# An Antibody Fv Against a Clostridium Rho N-Terminal Domain Protein

Target, Rho termination factor N-terminal domain-containing protein from Clostridium (possibly one domain of it): MSFKLQKLNVVKMVETEDQKKKLISDGYELIEDEKSDGTENPPDGEGATNYSEMTVQDLQSICKENGLTGYSNLSKDDLVKFIQDNLKK

Starting antibody Fv, with heavy chain (HC) and light chain (LC) each numbered sequentially: VH: EVQLVQSGAEVKKPGESLRISCKGSGYTFTDYHIEWVRQMPGKGLEWMGDINPKNSDTNYSPSFQGHVTISADKSISTAYLQWSSLKASDTAMYYCARRSLSDGLPFDYWGQGTLVTVSS VL: DIVMTQTPLSLPVTPGEPASISCKSSQSLYNSYYKKDLLTWYLQKPGQSPQLLIYWASNRASGVPDRFSGSGSGTDFTLKISRVEAEDVGVYYCQNLFLYPLTFGQGTKLEIK

The predicted pose of the binder on its target:
């Protein structure tokens, strides 16, 4: 069994519940549980993170973890654009 | 008439605790961060950290992380800077200032400062 | 951490003459969403709290005389005073507002000779 967790642009794969819990306490967010038998590489060229599918709280956490300022009152659509404009692709 | 009014000067001994305050008036308190800035005698300005009073989110300078605590009570439009154990090197002027939650705007209003003296 | 470097640290000026203060950041302060450099200038007059002069590198705050101007972009910024007056004495600070921590420059002390 493996877990995929993401904090900002950092994605980590861990194998145990204890490792998952530690990353969650460090501010990582569980993306999905991967089956141990079907562990697969993420596709190259996937638009990495689809910001428009996230909540406002998740988007604000991305801004905070990247140290950005000036995002707190942005609507969701503006916040997606703010992140795309200020985080390198 | 935006104002940030800070608590009065303090004289303390090393190891004592202290909480100083910054009260905002003339604006919607929860629309602005409250910023804390240290100025040691004869030295420049040092950003310490801030708080968003709307949700209590804080950011700390690495130099002050774990040494001070920033908090706010939005029901009385007041932010706090707190030490659990003062050091002589904490002797300084401490300013609060506000910064809008949006648009990358500056520290537009500053408090009058609180002088903290820590000596044996 | 973005390091903000001011030069000169001390600036004696004859009244009526221009003054120029440089501020360099260790990385770009440009916010691509707002299309602004998030660089701010403050003046701390003797015995007073700091006061806002310039934000977004070049925008004068309300009530700031037009003899003050800010310029620059990316990592290189300049504050200019076209004709220094006695009331301009104090310490000038630049500040990064692009990324936490919100670091200040060391300060430039402007004095009348």
């Amino acid at each position: 069994m493996s877990f995929k967790l993401q904090k900002l642009n950092v994605v980590k794969m861990v194998e145990t519940e204890d490792q998952k819990k530690k990353l969650i306490s460090d501010g990582y967010e569980l993306i999905e549980d991967e089956k141990s038998d079907g562990t697969e590489n993420p596709p190259d060229g996937e638009g990495a993170t689809n910001y428009s599918e996230m909540t406002v709280q998740d988007l604000q956490s991305i801004c905070k973890e990247n140290g950005l300022t000036g995002y707190s009152n942005l609507s969701k659509d503006d916040l997606v654009k703010f992140i795309q404009d200020n985080l390198k692709k | 008439e935006v104002q940030l009014v800070q608590s009065g000067a303090e004289v303390k001994k090393p190891g004592e605790s202290l909480r100083i305050s910054c009260k905002g008036s003339g604006y919607t308190f929860t629309d602005y961060h409250i910023e804390w800035v240290r100025q040691m005698p004869g030295k420049g300005l040092e950003w310490m950290g801030d708080i968003n009073p709307k949700n209590s989110d804080t950011n700390y300078s690495p130099s002050f992380q774990g040494h001070v605590t920033i908090s706010a009570d939005k029901s009385i439009s007041t932010a706090y800077l707190q030490w659990s154990s003062l050091k002589a090197s904490d002797t300084a002027m401490y300013y609060c200032a506000r910064r809008s939650l949006s648009d990358g705007l500056p520290f537009d209003y500053w408090g009058q400062g609180t002088l903290v003296t820590v000596s044996s | 951490d973005i390091v903000m470097t001011q030069t000169p640290l001390s600036l004696p000026v004859t009244p009526g003459e221009p003054a120029s203060i440089s501020c360099k950041s260790s990385q770009s302060l440009y916010n691509s969403y707002y299309k602004k450099d998030l660089l701010t200038w403050y003046l701390q007059k003797p015995g007073q709290s700091p006061q806002l002069l310039i934000y977004w590198a070049s925008n004068r705050a309300s009530g700031v005389p037009d003899r003050f101007s800010g310029s620059g972009s990316g990592t290189d910024f300049t504050l200019k005073i076209s004709r220094v007056e006695a009331e301009d004495v104090g310490v000038y600070y630049c500040q990064n507002l692009f990324l936490y921590p919100l670091t200040f420059g060391q300060g430039t002390k402007l004095e009348i000779k």

Every structure and every effect on binding below is computed, judged from how a structure prediction model scores the interface, and none is measured.

## HC Ser102Gln with LC Tyr100Trp

What happens to binding if we go with HC Ser102Gln and LC Tyr100Trp together? In the starting design, our first reference, HC Ser102 in CDR-H3 only grazes target Asn73. LC Tyr100 in CDR-L3 pairs backbone to backbone with target Gly67 and packs against Gly67 and Thr69.

Binding is predicted to get weaker, so the reference stays. Neither new side chain is placed with confidence. Both are larger than what they replace and may fit poorly, but the mutant cannot say which substitution does the harm.

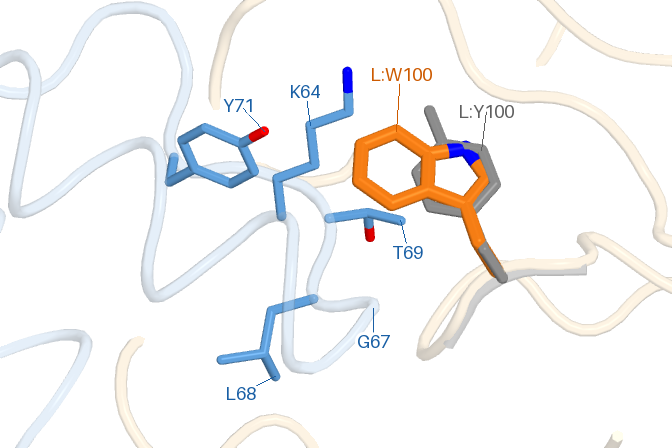
Close-up of LC Tyr100Trp near target Gly67, Leu68 and Thr69, with the old side chain in gray, the new one in orange and target residues in blue. The close-ups each come from a single predicted structure, whose polar contacts are dashed; the description keeps to bonds found in a majority of the models.

## LC Tyr33Phe

Is the LC Tyr33Phe mutant a stronger binder? Tyr33 sits in CDR-L1, where it packs against target Leu74, Lys81 and Phe82. The substitution removes only the hydroxyl.

No, it is predicted to bind about as well, and the reference is kept. Phe33 holds all three contacts and adds one with target Asp78. The likely reason for so little change is that the aromatic ring, which both residues share, does most of the work.

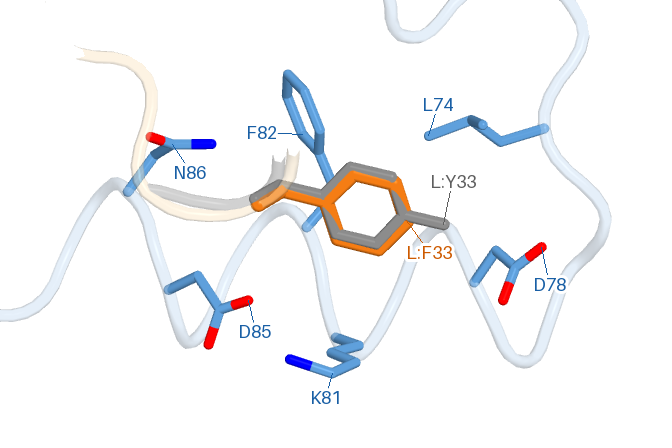
Close-up of LC Tyr33Phe beside target Leu74, Asp78, Lys81 and Phe82.

## LC Tyr100Pro

Could LC Tyr100Pro boost the binder's hold on the target? This is the CDR-L3 residue whose backbone pairs with target Gly67 and which packs on Gly67 and Thr69.

No, it is predicted to reduce binding by a large margin, and the reference is unchanged. Proline's position is not modelled with confidence. Its rigid ring and missing backbone N–H probably suit a backbone-paired position badly.

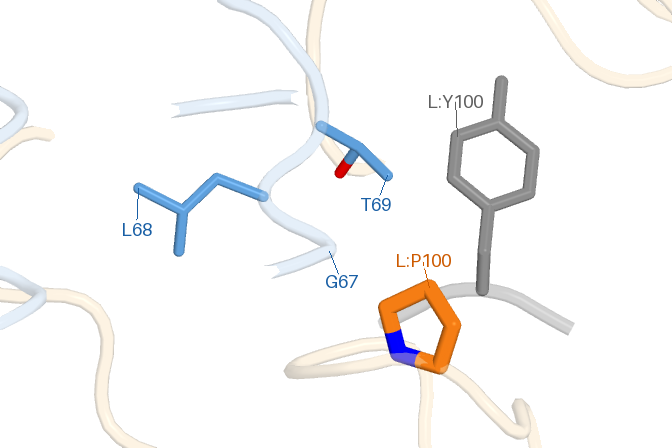
Close-up of LC Tyr100Pro near target Gly67, Leu68 and Thr69.

## LC Tyr33Gln

How would binding shift if LC Tyr33 became glutamine? The tyrosine packs on target Leu74, Lys81 and Phe82, and this substitution swaps it for a flexible polar chain.

It is predicted to weaken a great deal, so the reference stands. The model finds no dependable placement for Gln33. A polar amide is likely a poor replacement for an aromatic ring beside leucine and phenylalanine.

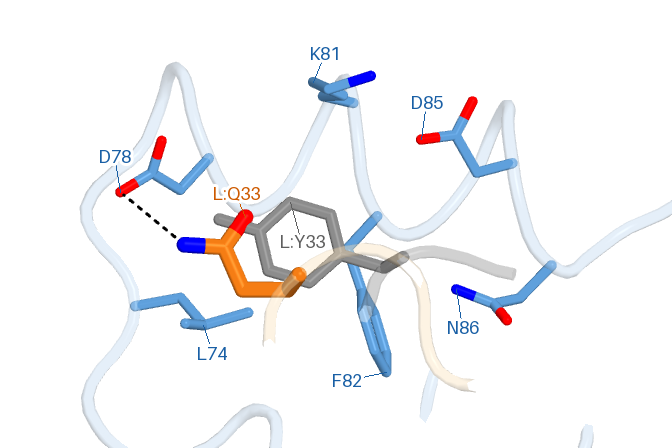
Close-up of LC Tyr33Gln near target Leu74, Lys81 and Phe82.

## HC Asp57Gln with HC Leu101His

Does the mutant carrying HC Asp57Gln and HC Leu101His retain less affinity than the reference? Asp57 in CDR-H2 forms a salt bridge with target Lys64 and packs against it. Leu101 in CDR-H3 packs on target Ser72 and Asn73.

Yes, it is predicted to retain less, and the reference remains. Gln57 now only brushes Lys64, while His101 keeps its packing and gains a backbone-to-backbone hydrogen bond with Ser72. Losing the negative charge opposite Lys64 is a plausible cause, though the two substitutions are not separated here.

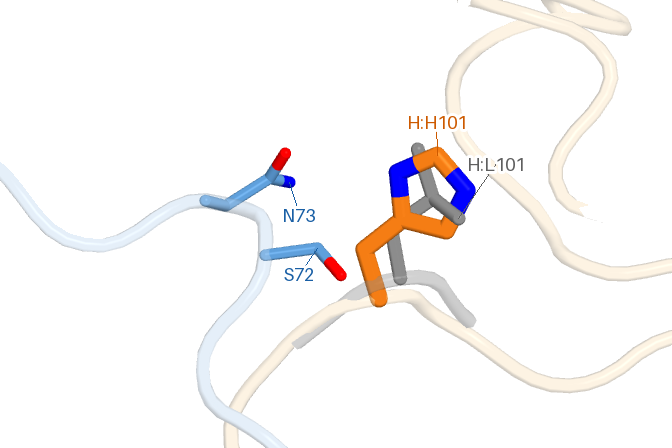
Close-up of HC Leu101His near target Ser72 and Asn73.

## LC Tyr34Gln with LC Leu99Thr

Does combining LC Tyr34Gln and LC Leu99Thr enhance binding? Tyr34 in CDR-L1 uses its side chain to hydrogen-bond the backbone of target Gly70, and packs on Gly70 and Phe82. Leu99 in CDR-L3 packs on target Gly67 and Leu68.

No, the pair is predicted to weaken binding severely, and the reference holds. Neither replacement settles into a reliable position. Both substitutions trade greasy or aromatic surface for something more polar, which may explain the loss, but their shares cannot be told apart.

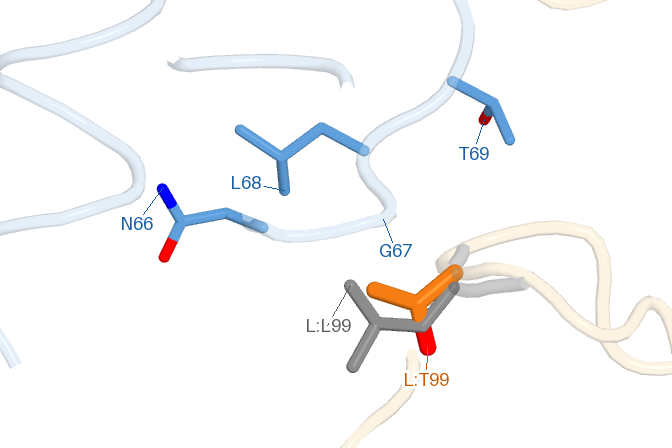
Close-up of LC Leu99Thr near target Gly67 and Leu68.

## HC Asp57Phe

What happens to binding if we go with HC Asp57Phe alone? The aspartate, with its salt bridge to target Lys64, gives way to a large, uncharged ring.

Binding is predicted to get weaker, and the reference is retained. Phe57 makes only marginal contact with Lys64. The ring cannot supply the negative charge that likely matters beside a lysine.

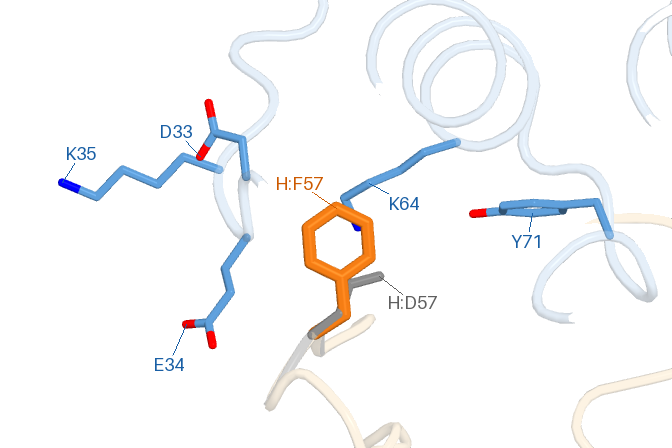
Close-up of HC Asp57Phe near target Lys64 and Tyr71, with the old binder laid onto the new pose.

## HC Thr58Lys with LC Tyr100Ser

Is the mutant with HC Thr58Lys and LC Tyr100Ser a stronger binder? Thr58 in CDR-H2 hydrogen-bonds target Lys64 through its backbone. LC Tyr100 pairs with the Gly67 backbone and packs on Gly67 and Thr69.

No, it is predicted to be weaker, leaving the reference in place. Both backbone hydrogen bonds survive, but Ser100 no longer reaches Thr69, and neighboring HC Asn59 loses its hydrogen bond to Lys64. The new HC lysine may repel target Lys64, yet the smaller serine could matter too.

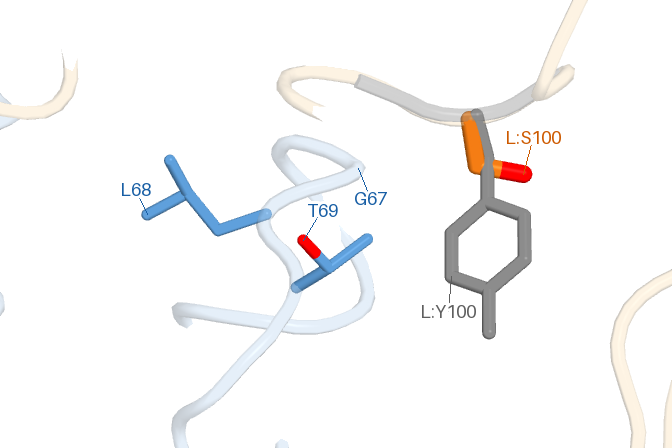
Close-up of LC Tyr100Ser near target Gly67 and Thr69.

## LC Ser32Lys

Could LC Ser32Lys strengthen the binder's grip? Ser32 in CDR-L1 packs on target Asp85, and its backbone hydrogen-bonds target Asn86.

Yes, it is predicted to boost binding, and this mutant becomes the new reference. The contacts are the same as before, so they do not account for the gain. Lysine's positive charge near the negative Asp85 is a reasonable explanation.

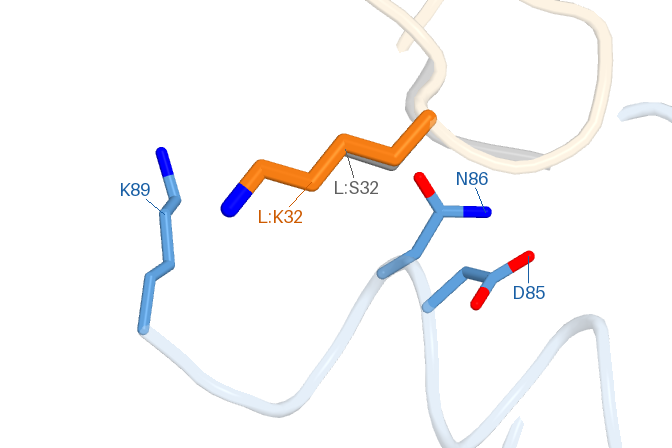
Close-up of LC Ser32Lys near target Asp85 and Asn86.

## LC Tyr34Ala

How would binding shift if the Lys32 reference took on LC Tyr34Ala? Tyr34 still bonds the Gly70 backbone through its side chain and packs on target Gly70 and Phe82. Alanine strips away both the ring and the hydroxyl.

It is predicted to weaken drastically, so the reference is not replaced. Ala34 is not confidently positioned. So small a side chain likely leaves the space filled by tyrosine empty.

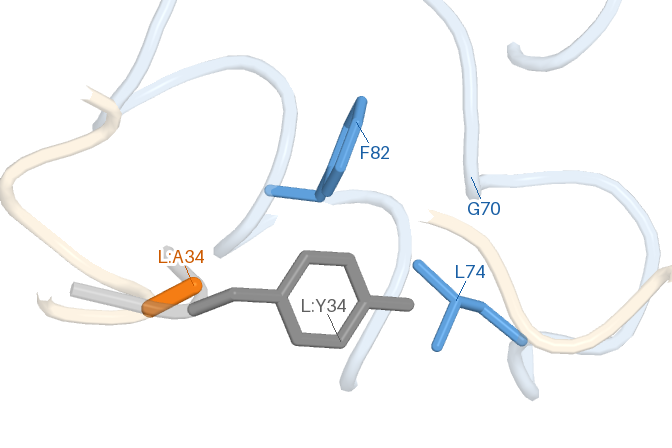
Close-up of LC Tyr34Ala near target Gly70 and Phe82, with the mutant laid onto the earlier design's pose.

## LC Leu99Phe

Does the LC Leu99Phe mutant retain less affinity than the reference? In the current reference, Leu99 packs on target Leu68, and the substitution puts an aromatic ring there.

No, it is predicted to retain about the same, and the reference carries on. Phe99 still packs on Leu68, while neighboring LC Phe98 picks up a contact with target Asn86. Both residues are hydrophobic, which probably explains why one stands in for the other.

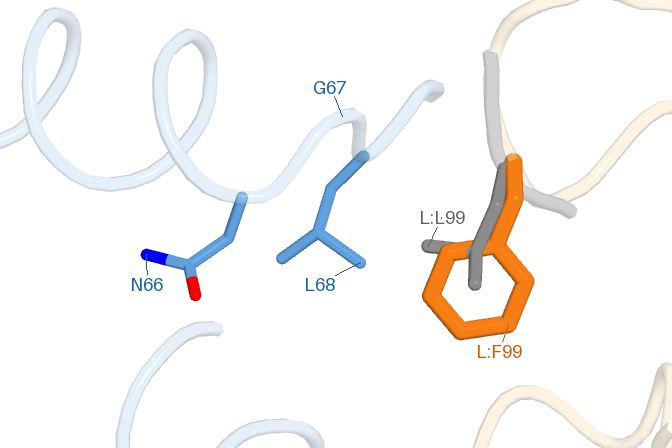
Close-up of LC Leu99Phe near target Gly67 and Leu68.

## LC Tyr33Phe in the Lys32 Reference

Does LC Tyr33Phe enhance binding now that Lys32 sits next to it? As before, Tyr33 packs on target Leu74, Lys81 and Phe82.

Yes, it is predicted to enhance binding, and the mutant becomes the reference. Phe33 again keeps those contacts and adds Asp78. A more hydrophobic ring may suit Leu74 and Phe82, but the same contacts came with no clear change in the starting design, so they do not explain why the result differs here.

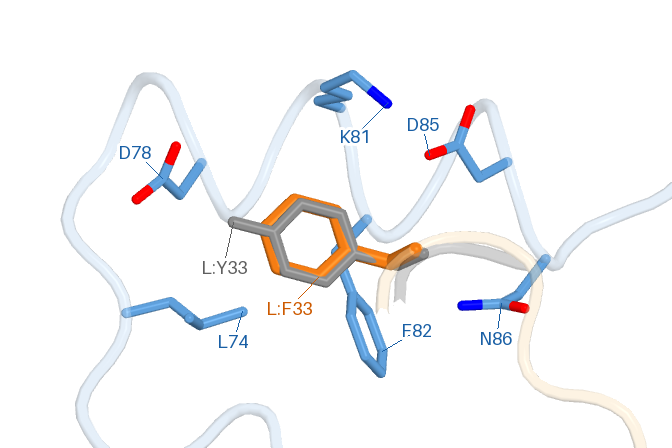
Close-up of LC Tyr33Phe near target Leu74, Asp78, Lys81 and Phe82.

## LC Tyr100Val

What happens to binding if we go with LC Tyr100Val? In this reference, Tyr100 pairs with the Gly67 backbone and packs on target Gly67, Leu68 and Thr69.

Nothing much: it is predicted to be roughly unchanged, and the reference stays. Val100 keeps the backbone pairing and the Gly67 packing but gives up Leu68 and Thr69. The large ring is probably not essential here.

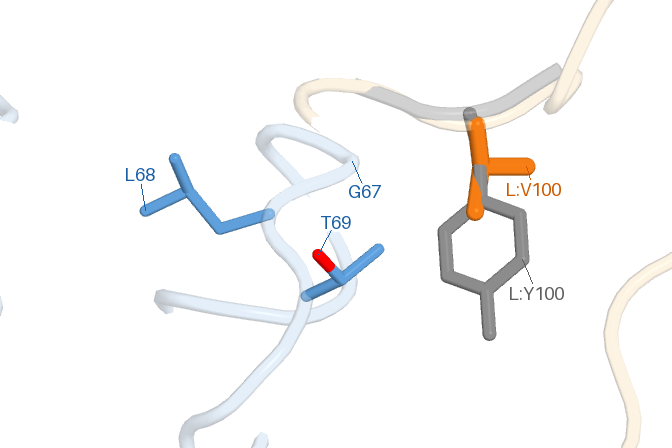
Close-up of LC Tyr100Val near target Gly67, Leu68 and Thr69.

## LC Asn59Thr

Is the LC Asn59Thr mutant a stronger binder? Asn59 lies in CDR-L2 and has no steady contact with the target.

No, it is predicted to bind about as well, so the reference is kept. Thr59 makes no steady contact either, which fits the flat result.

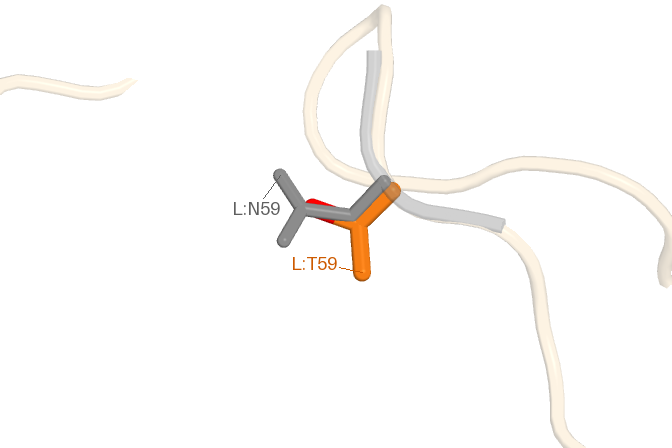
Close-up of LC Asn59Thr, with no target residue close enough to be drawn.

## HC Ser102Asp with LC Phe33Tyr

Could HC Ser102Asp and LC Phe33Tyr together boost binding? Ser102 packs on target Asn73, and Phe33 packs on Leu74, Asp78, Lys81 and Phe82.

No, the pair is predicted to weaken binding, and the reference survives. Asp102 still packs on Asn73, but Tyr33 drops Asp78 and HC Leu101 loses Ser72. Restoring tyrosine's polar hydroxyl may contribute, since removing it was predicted to help in the Lys32 reference; the aspartate's share stays unknown.

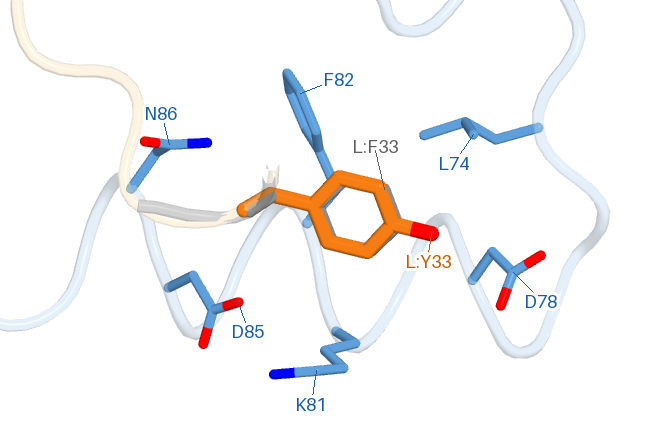
Close-up of LC Phe33Tyr near target Leu74, Asp78, Lys81 and Phe82.

## HC Pro106Ala with LC Tyr100Val

How would binding shift if the reference took on HC Pro106Ala and LC Tyr100Val together? Pro106 in CDR-H3 has no steady target contact. Tyr100 pairs with Gly67 and packs on Gly67, Leu68 and Thr69.

It is predicted to strengthen, and this mutant becomes the reference. Ala106 touches nothing steadily, and Val100 again keeps only its Gly67 contacts. Valine alone was predicted to leave binding level, so the gain may depend on Ala106 or on the pairing. The contacts do not show how.

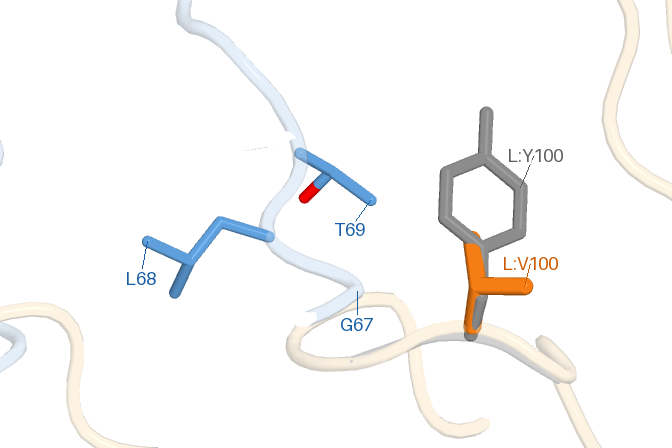
Close-up of LC Tyr100Val near target Gly67, Leu68 and Thr69.

## The Resulting Design

Which design leads overall? It is the one carrying LC Ser32Lys, LC Tyr33Phe, LC Tyr100Val and HC Pro106Ala, predicted to bind far better than the start.

Final antibody Fv, HC and LC: VH: EVQLVQSGAEVKKPGESLRISCKGSGYTFTDYHIEWVRQMPGKGLEWMGDINPKNSDTNYSPSFQGHVTISADKSISTAYLQWSSLKASDTAMYYCARRSLSDGLAFDYWGQGTLVTVSS VL: DIVMTQTPLSLPVTPGEPASISCKSSQSLYNKFYKKDLLTWYLQKPGQSPQLLIYWASNRASGVPDRFSGSGSGTDFTLKISRVEAEDVGVYYCQNLFLVPLTFGQGTKLEIK

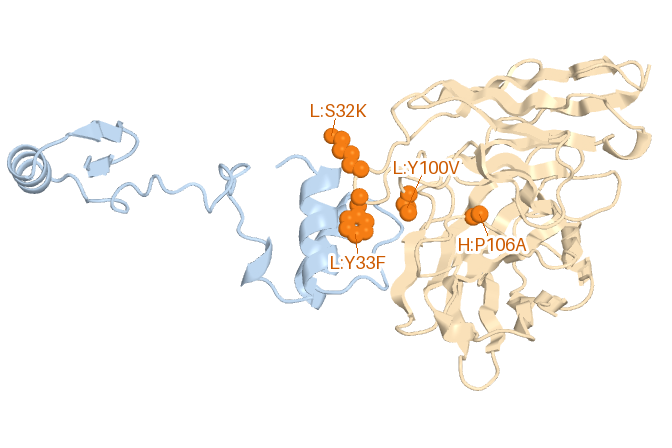
The whole final complex, with the target in pale blue, the binder in pale orange, and side chains that differ from the start as orange spheres.

## What This Target Wants From a Binder

Which positions carry the interface? The predictions favor an aromatic ring at LC 33 against target Leu74, Lys81 and Phe82: phenylalanine matches or beats tyrosine depending on its surroundings, and glutamine is predicted to fare far worse. They favor keeping tyrosine at LC 34, where alanine alone is predicted to be very costly. At LC 99, leucine and phenylalanine are predicted to serve equally; threonine was tried only alongside the loss of Tyr34, so its own cost is uncertain.

Where does charge help? The predictions favor a negative residue at HC 57, facing target Lys64, and a positive one at LC 32, near Asp85, though in the final model Lys32 also lies close to the like-charged Lys88.

What should be avoided? Proline at LC 100 is predicted to be very harmful, while valine is tolerated. Tryptophan and serine there appeared only in pairs predicted to be weaker, so the blame is shared. HC 106 may influence binding without touching the target, but alanine there has not been tested alone.